Editing an antibody Fv against ribosomal protein uL29

The target is large ribosomal subunit protein uL29 from Parabacteroides distasonis.

Target sequence: MKIAEIRELSTKELLERVDAEVAAYDQKKINHSISPMDNPSQIKQQRRLIARMKTELRQRELNNK

Starting Fv, numbered sequentially along each chain: VH: EVQLVQSGAEVKKPGASVKVSCKASGYTLSSYIMHWVRQAPGQGLEWIGYIFQRIDFITYRRKFQGRVTMTADTSTSTVYMELSSLRSEDTAVYYCARDYKRGDSTFGLDYWGQGTLVTVSS VL: DVQVTQSPSSLSASVGDRVTITCRSSQSLLLSSGKNSLSWYLHKPGKAPQLLIYEASTRLSGVPDRFSGSGSGTDFTLTISSLQPEDFATYYCQQAFGMSRTFGQGTKVEIK

All structures and binding effects here are computed predictions, not measurements.

1. Heavy-chain Thr106 has no steady target contact, while light-chain Met99 rests against target Thr11, Leu57, Arg60 and Glu61. Does heavy-chain Thr106Leu + light-chain Met99Ile weaken binding relative to the starting design, our first reference? Prediction: No, it strengthens it, and this becomes the reference. Leu106 finds no steady partner and Ile99 leaves Leu57, but heavy-chain Ser105 gains a hydrogen bond to target Glu16, and light-chain Glu55 a salt bridge to target Lys12. The benefit may be indirect.

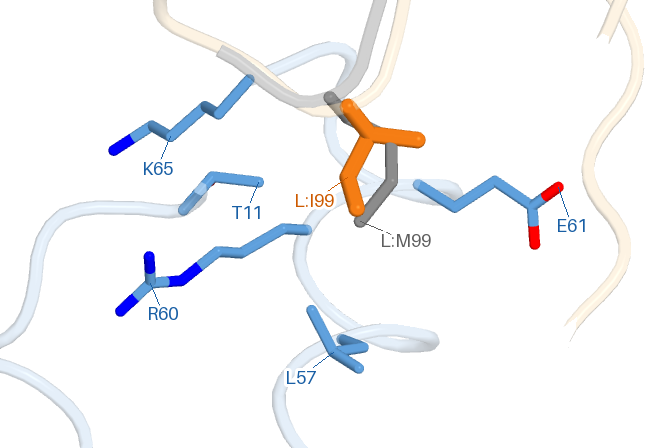
Light-chain Met99Ile (old side chain gray, new orange) with target Thr11, Leu57, Arg60 and Glu61 (blue). Throughout, dashed lines are the polar contacts of just the one model drawn; some don't hold up in repeat predictions, and the text doesn't count them.

2. Heavy-chain Tyr50 grazes target Leu15, and heavy-chain Ser105 hydrogen-bonds to target Lys12 and Glu16. Should Tyr50Leu + Ser105Phe keep, gain or lose binding? Prediction: It is likely to lose a great deal, so the reference stays. No reliable binding position emerges, leaving no new contacts to explain the loss.

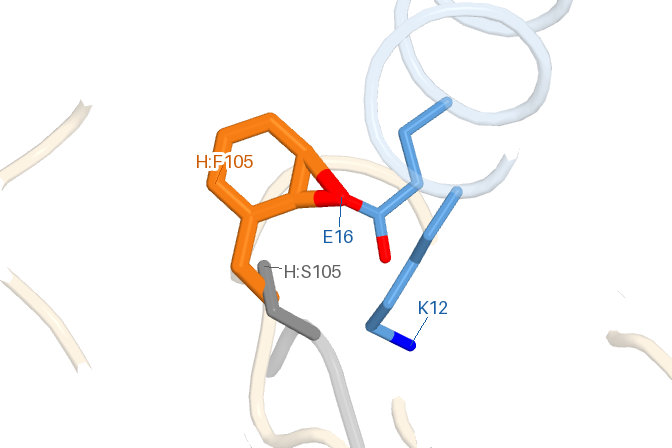
Heavy-chain Ser105Phe with target Lys12 and Glu16.

3. Heavy-chain Arg102 forms a salt bridge with target Asp19, and light-chain Ile99 lies against target Thr11, Arg60 and Glu61. Is binding lost with Arg102Phe + Ile99Lys? Prediction: Yes, it declines sharply. Phe102 has no steady contact, while Lys99 pairs with Glu61 but leaves Thr11 and Arg60. The new salt bridge apparently cannot repay the lost bridge and packing.

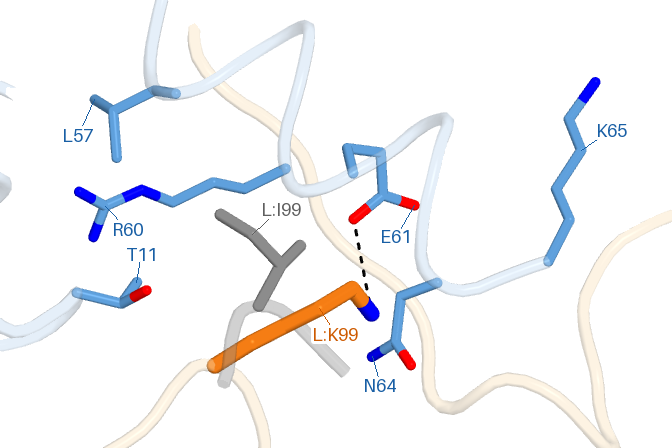
Light-chain Ile99Lys with target Thr11, Arg60, Glu61 and Asn64.

4. Heavy-chain Arg54 pairs with target Asp19 and touches Val22, while light-chain Leu31 brushes target Ser10 and Lys12. Does Arg54Asp + Leu31Gln favor or disfavor binding? Prediction: It disfavors binding. Gln31 hydrogen-bonds to Ser10, but Asp54 puts a negative charge beside Asp19. Turning attraction into repulsion probably contributes, as may hydrogen bonds lost elsewhere.

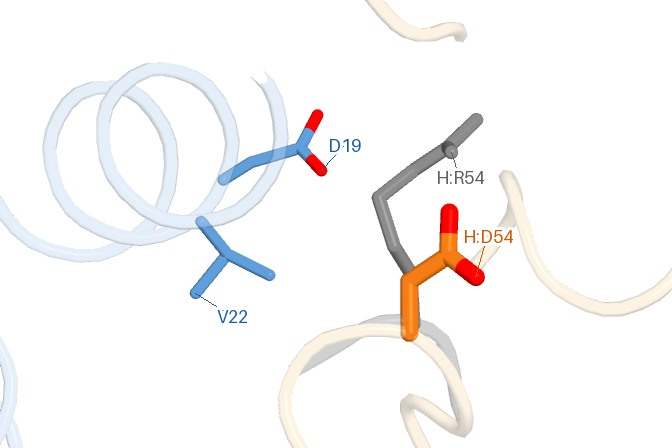
Heavy-chain Arg54Asp with target Asp19 and Val22.

5. Heavy-chain Ile58 makes a backbone hydrogen bond to target Arg58, and heavy-chain Phe107 leans on target Lys12 and Leu15. Is Ile58Asp + Phe107Tyr a poorer binder than the reference? Prediction: No, about equivalent, and the edits are not kept. Asp58 adds a salt bridge to target Arg58, while Tyr107 only skims Lys12. Gains and losses may cancel.

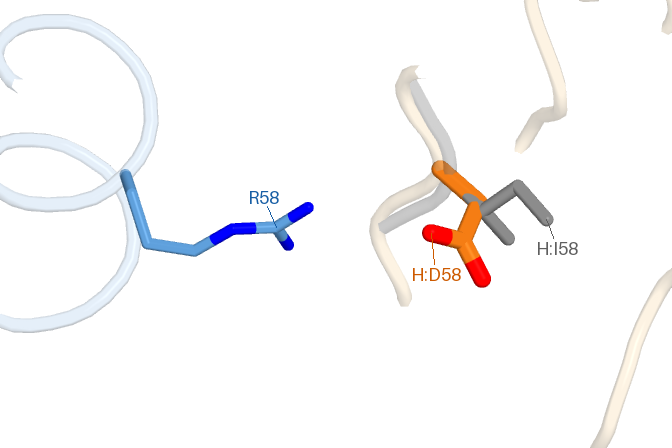
Heavy-chain Ile58Asp with target Arg58.

6. Heavy-chain Tyr50 just reaches target Leu15, and heavy-chain Ser105 bonds to target Lys12 and Glu16. Would Tyr50Glu + Ser105Tyr make a weaker binder? Prediction: Yes, far weaker, with no dependable model of the complex. As in trial 2, a ring is removed at 50 and added at 105, so neither position can be blamed alone.

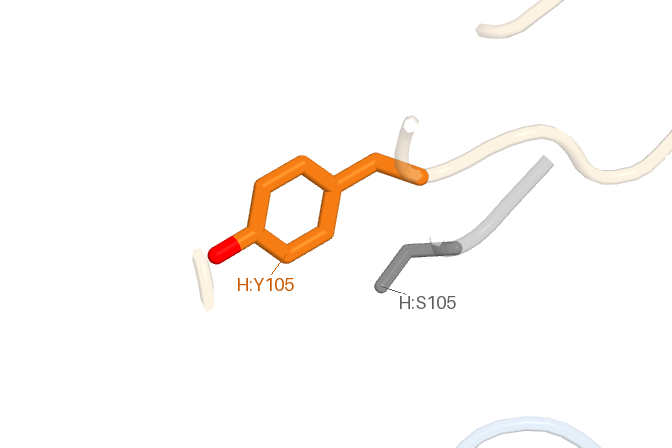
Heavy-chain Ser105Tyr, drawn without target residues.

7. Heavy-chain Phe52 touches target Asp19, and heavy-chain Ile55 covers target Val18, Asp19 and Val22. Light-chain Phe97 and Gly98 both graze target Thr11. What should happen to binding with Phe52Lys + Ile55Ala + Phe97Leu + Gly98Arg? Prediction: A large loss is likely. The Fv cannot be placed with confidence. Stripping hydrophobic cover from the target helix is a plausible cause, but the edits cannot be separated.

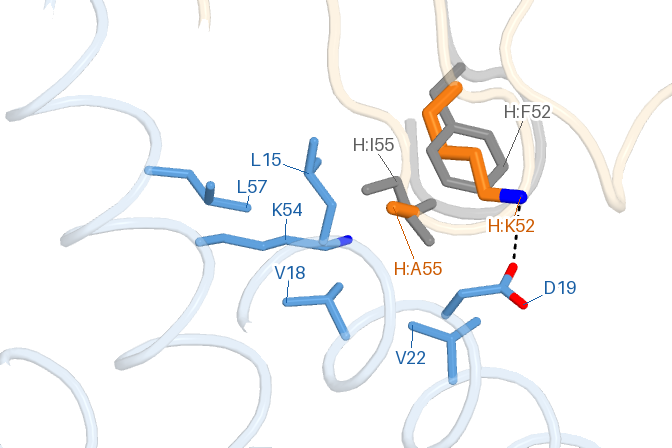
Heavy-chain Ile55Ala + Phe52Lys with target Leu15, Val18, Asp19 and Val22.

8. Heavy-chain Arg54 bridges to target Asp19, and heavy-chain Thr59 hydrogen-bonds to target Glu61. Does Arg54Met + Thr59His cost binding? Prediction: Yes, it falls steeply, and the bound arrangement is uncertain. Methionine lacks arginine's charge and histidine is bulkier than threonine, so both polar interactions may suffer.

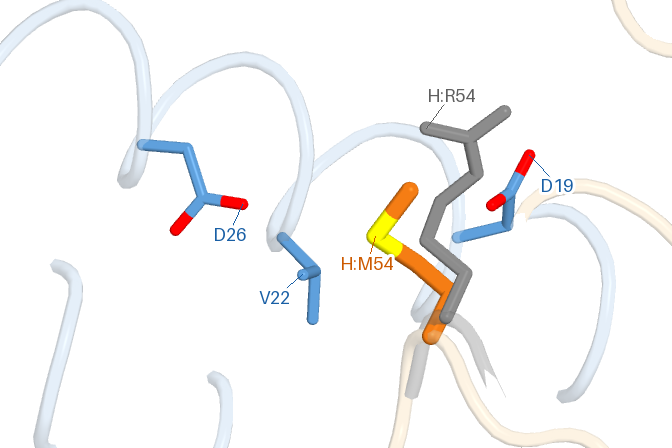
Heavy-chain Arg54Met with target Asp19, Val22 and Asp26.

9. Heavy-chain Phe52 rests on target Asp19, while light-chain Phe97 brushes target Thr11 and Lys12. Does Phe52Ala + Phe97Ser help or hinder binding? Prediction: It hinders binding. Ala52 has no steady contact, Ser97 scarcely reaches Thr11, and heavy-chain Ser105 loses its hydrogen bonds to the target. The small side chains probably leave the interface underfilled.

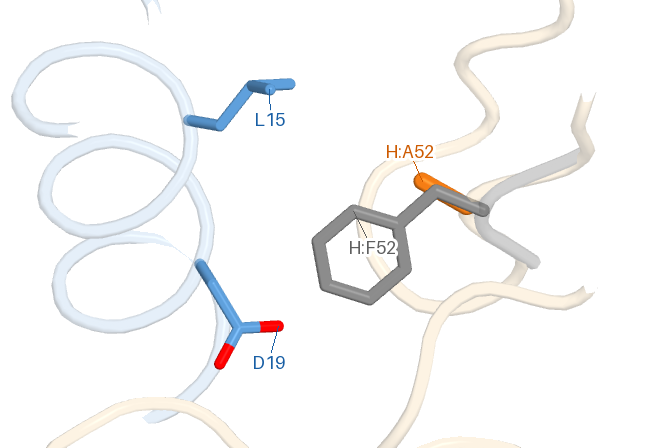
Heavy-chain Phe52Ala with target Leu15 and Asp19.

10. Heavy-chain Thr59 bonds to target Glu61, and heavy-chain Tyr100 lies against target Glu16 and Asp19. Does Thr59Lys + Tyr100Lys bind more poorly than the reference? Prediction: Yes, much more poorly. No trustworthy complex is available to inspect, but offering lysines to acidic residues seems insufficient to replace the original fit.

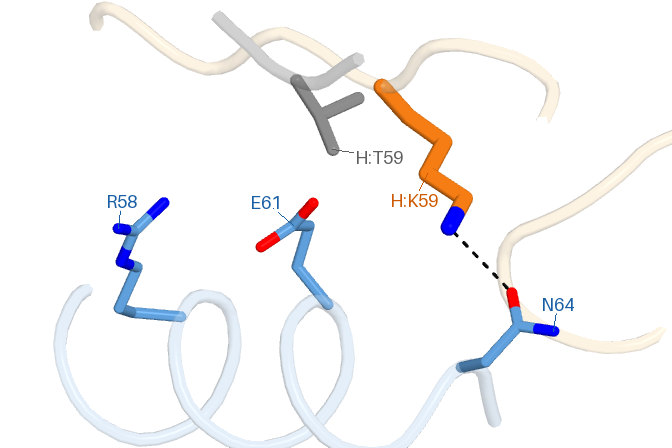
Heavy-chain Thr59Lys with target Arg58, Glu61 and Asn64.

11. Heavy-chain Asp104 and light-chain Ala96 lack steady target contacts, while light-chain Phe97 and Gly98 skim target Thr11. Does Asp104Phe + Ala96Gly + Phe97Ile + Gly98Ala weaken the binder? Prediction: No, it is stronger, and all four edits enter the reference. Phe104 covers target Asp19, Ala20 and Ala23. Ile97 meets target Ser10 and bonds backbone to backbone with Lys12, while Gly96 and Ala98 touch the target only lightly. Heavy-chain Lys101 replaces Arg102 in bridging to Asp19, and heavy-chain Leu106 now reaches target Leu15. The helix's small alanines plausibly leave room for a ring, though no edit earns sole credit.

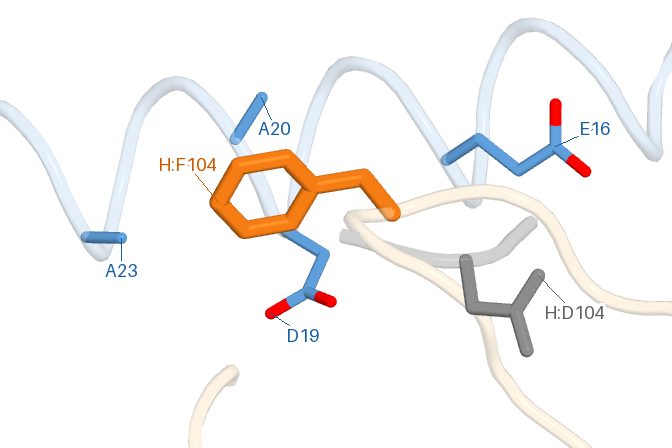
Heavy-chain Asp104Phe with target Glu16, Asp19, Ala20 and Ala23.

12. Heavy-chain Asp99 has no steady target partner, while light-chain Ile99 touches target Thr11 and Glu61 and bonds to the backbone of Lys65. Is binding lost with heavy-chain Asp99Glu + light-chain Ile99Met? Prediction: No, it is gained, and this becomes the reference. Met99 adds target Leu57 but gives up the backbone bond, and Glu99 has no steady contact. Methionine's reach may help, or glutamate may act indirectly; the contacts do not decide.

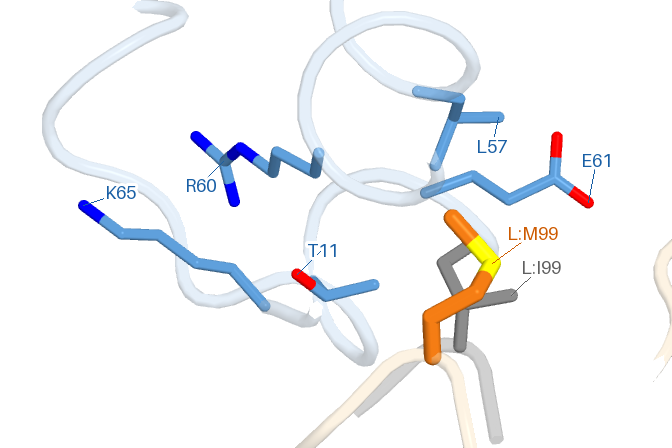
Light-chain Ile99Met with target Thr11, Leu57, Glu61 and Lys65.

13. Light-chain Leu31 sits against target Lys12 and Glu13, and light-chain Ile97 engages target Ser10 and Lys12. Is Leu31Asn + Ile97Tyr favorable or unfavorable for binding? Prediction: Unfavorable, so the reference stays. Tyr97 retains isoleucine's contacts, whereas Asn31 loses Lys12. Leucine may suit the hydrocarbon part of that lysine better, although tyrosine's bulk could also matter.

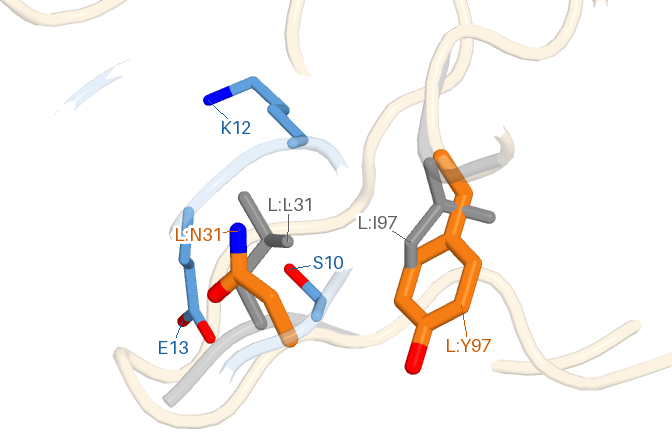
Light-chain Leu31Asn + Ile97Tyr with target Ser10, Lys12 and Glu13.

14. Heavy-chain Asp56 grazes target Lys54, and light-chain Met99 contacts target Thr11, Leu57 and Glu61. Is Asp56Gly + Met99Ile a poorer binder? Prediction: No, roughly equivalent, and it is not adopted. Gly56 still grazes Lys54, while Ile99 trades Leu57 for target Arg60 and a backbone bond to Lys65. That may be an even exchange.

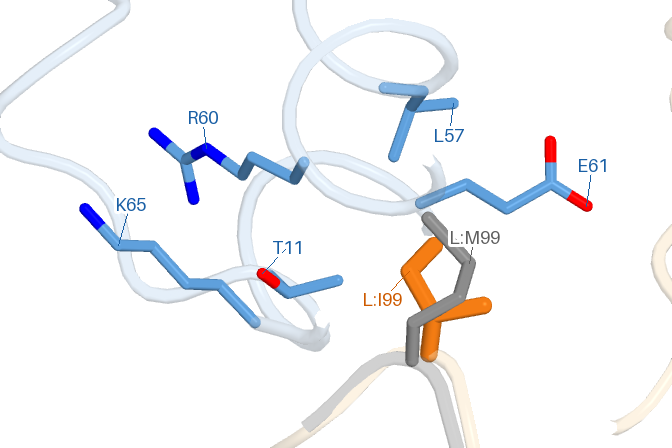
Light-chain Met99Ile with target Thr11, Leu57, Arg60 and Lys65.

15. Heavy-chain Lys101 forms a salt bridge with target Asp19, and light-chain Arg101 just reaches target Leu15. Will heavy-chain Lys101Tyr + light-chain Arg101His weaken binding? Prediction: Yes, it is weaker. Tyr101 offers Asp19 only a hydrogen bond, and His101 has no steady contact. Heavy-chain Ile58 and Thr59 also lose their hydrogen bonds to the target, probably compounding the loss of charge pairing.

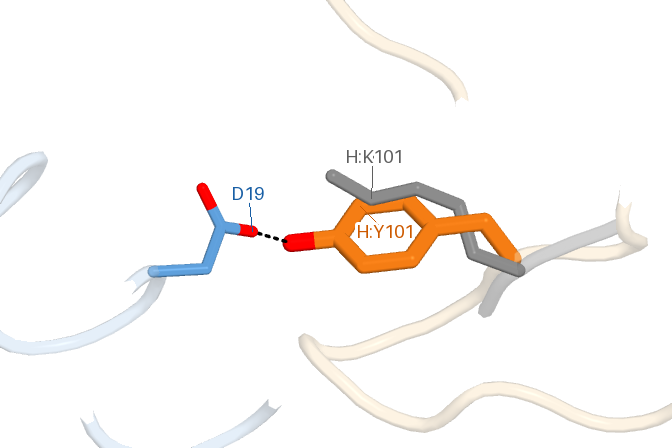
Heavy-chain Lys101Tyr with target Asp19.

16. Heavy-chain Phe52 meets target Asp19, and heavy-chain Phe57 lies across target Leu57 and Arg58. Do we expect Phe52Lys + Phe57Asp to keep, gain or lose binding? Prediction: It is likely to lose heavily. No convincing binding position is found. Charged groups are costly to bury and presumably cannot replace the broad packing surfaces of these rings.

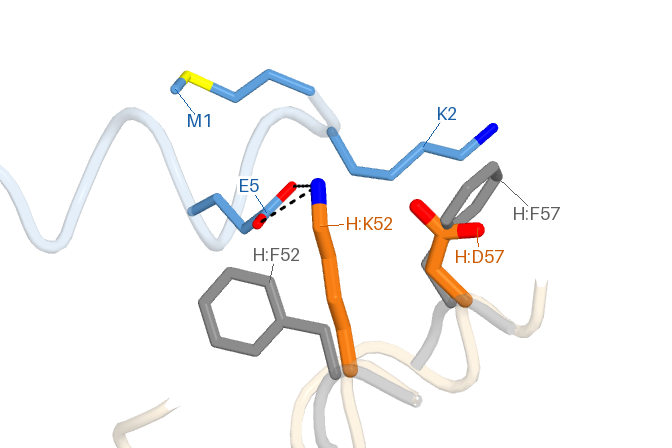
Heavy-chain Phe52Lys + Phe57Asp with target Met1, Lys2 and Glu5, the old binder overlaid on the new pose.

17. Light-chain Ser32 hydrogen-bonds to target Glu13, which light-chain Ser33 only brushes. Does binding decline with Ser32Phe + Ser33Asn? Prediction: No, it is roughly preserved, and the reference stays. Phe32 keeps the backbone bond and spreads over target Glu8, Leu9 and Glu13, while Asn33 remains marginal. Added packing may offset the lost side-chain hydrogen bond.

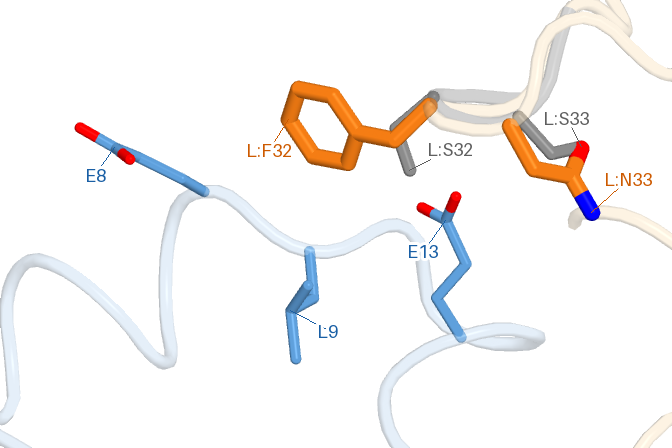
Light-chain Ser32Phe + Ser33Asn with target Glu8, Leu9 and Glu13.

18. Heavy-chain Ser105 now only skims target Glu16, and light-chain Met99 touches target Thr11, Leu57 and Glu61. Does Ser105Arg + Met99Ile favor or disfavor binding? Prediction: It does neither appreciably, and is not kept. Arg105 also skims Glu16 without forming a salt bridge, and Ile99 retains Thr11 and Glu61. Both positions seem to tolerate these swaps, despite some lost contacts.

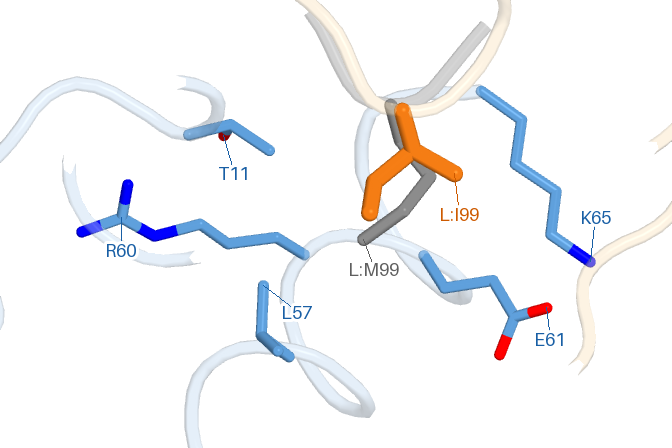
Light-chain Met99Ile with target Thr11, Leu57 and Glu61.

The best design comes from trial 12 and is predicted to bind far better than the start, with a confidently modelled interface. It carries heavy-chain Asp99Glu + Asp104Phe + Thr106Leu and light-chain Ala96Gly + Phe97Ile + Gly98Ala, with light-chain Met99 restored.

Final sequence: VH: EVQLVQSGAEVKKPGASVKVSCKASGYTLSSYIMHWVRQAPGQGLEWIGYIFQRIDFITYRRKFQGRVTMTADTSTSTVYMELSSLRSEDTAVYYCAREYKRGFSLFGLDYWGQGTLVTVSS VL: DVQVTQSPSSLSASVGDRVTITCRSSQSLLLSSGKNSLSWYLHKPGKAPQLLIYEASTRLSGVPDRFSGSGSGTDFTLTISSLQPEDFATYYCQQGIAMSRTFGQGTKVEIK

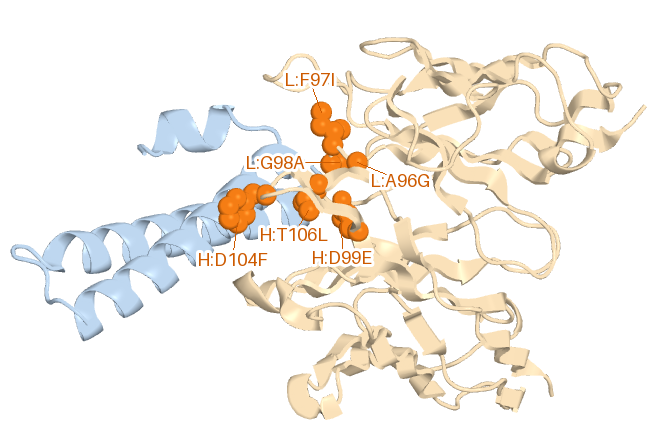
The final complex, with the target pale blue, the binder pale orange and side chains that differ from the start as orange spheres.

What does this target want from a binder? Along its helix from Leu15 to Ala23, the predictions favor hydrophobic cover from heavy-chain Phe52, Ile55, Phe104 and Leu106, with positive charges at heavy-chain 54 and 101 pairing with target Asp19. On the helix bearing target Leu57, Arg58 and Glu61, they favor a ring at heavy-chain 57, a small hydrogen-bonding threonine at heavy-chain 59, and methionine or isoleucine at light-chain 99. Around target Ser10 to Glu13, they favor aliphatic side chains at light-chain 31 and 97.

The predictions argue against placing an acid beside target Asp19, shrinking or charging the hydrophobic contact residues, and replacing heavy-chain Tyr50 while putting a ring at heavy-chain 105. An added salt bridge does not guarantee a predicted gain. Because every trial combines edits, these preferences for single positions remain inferences.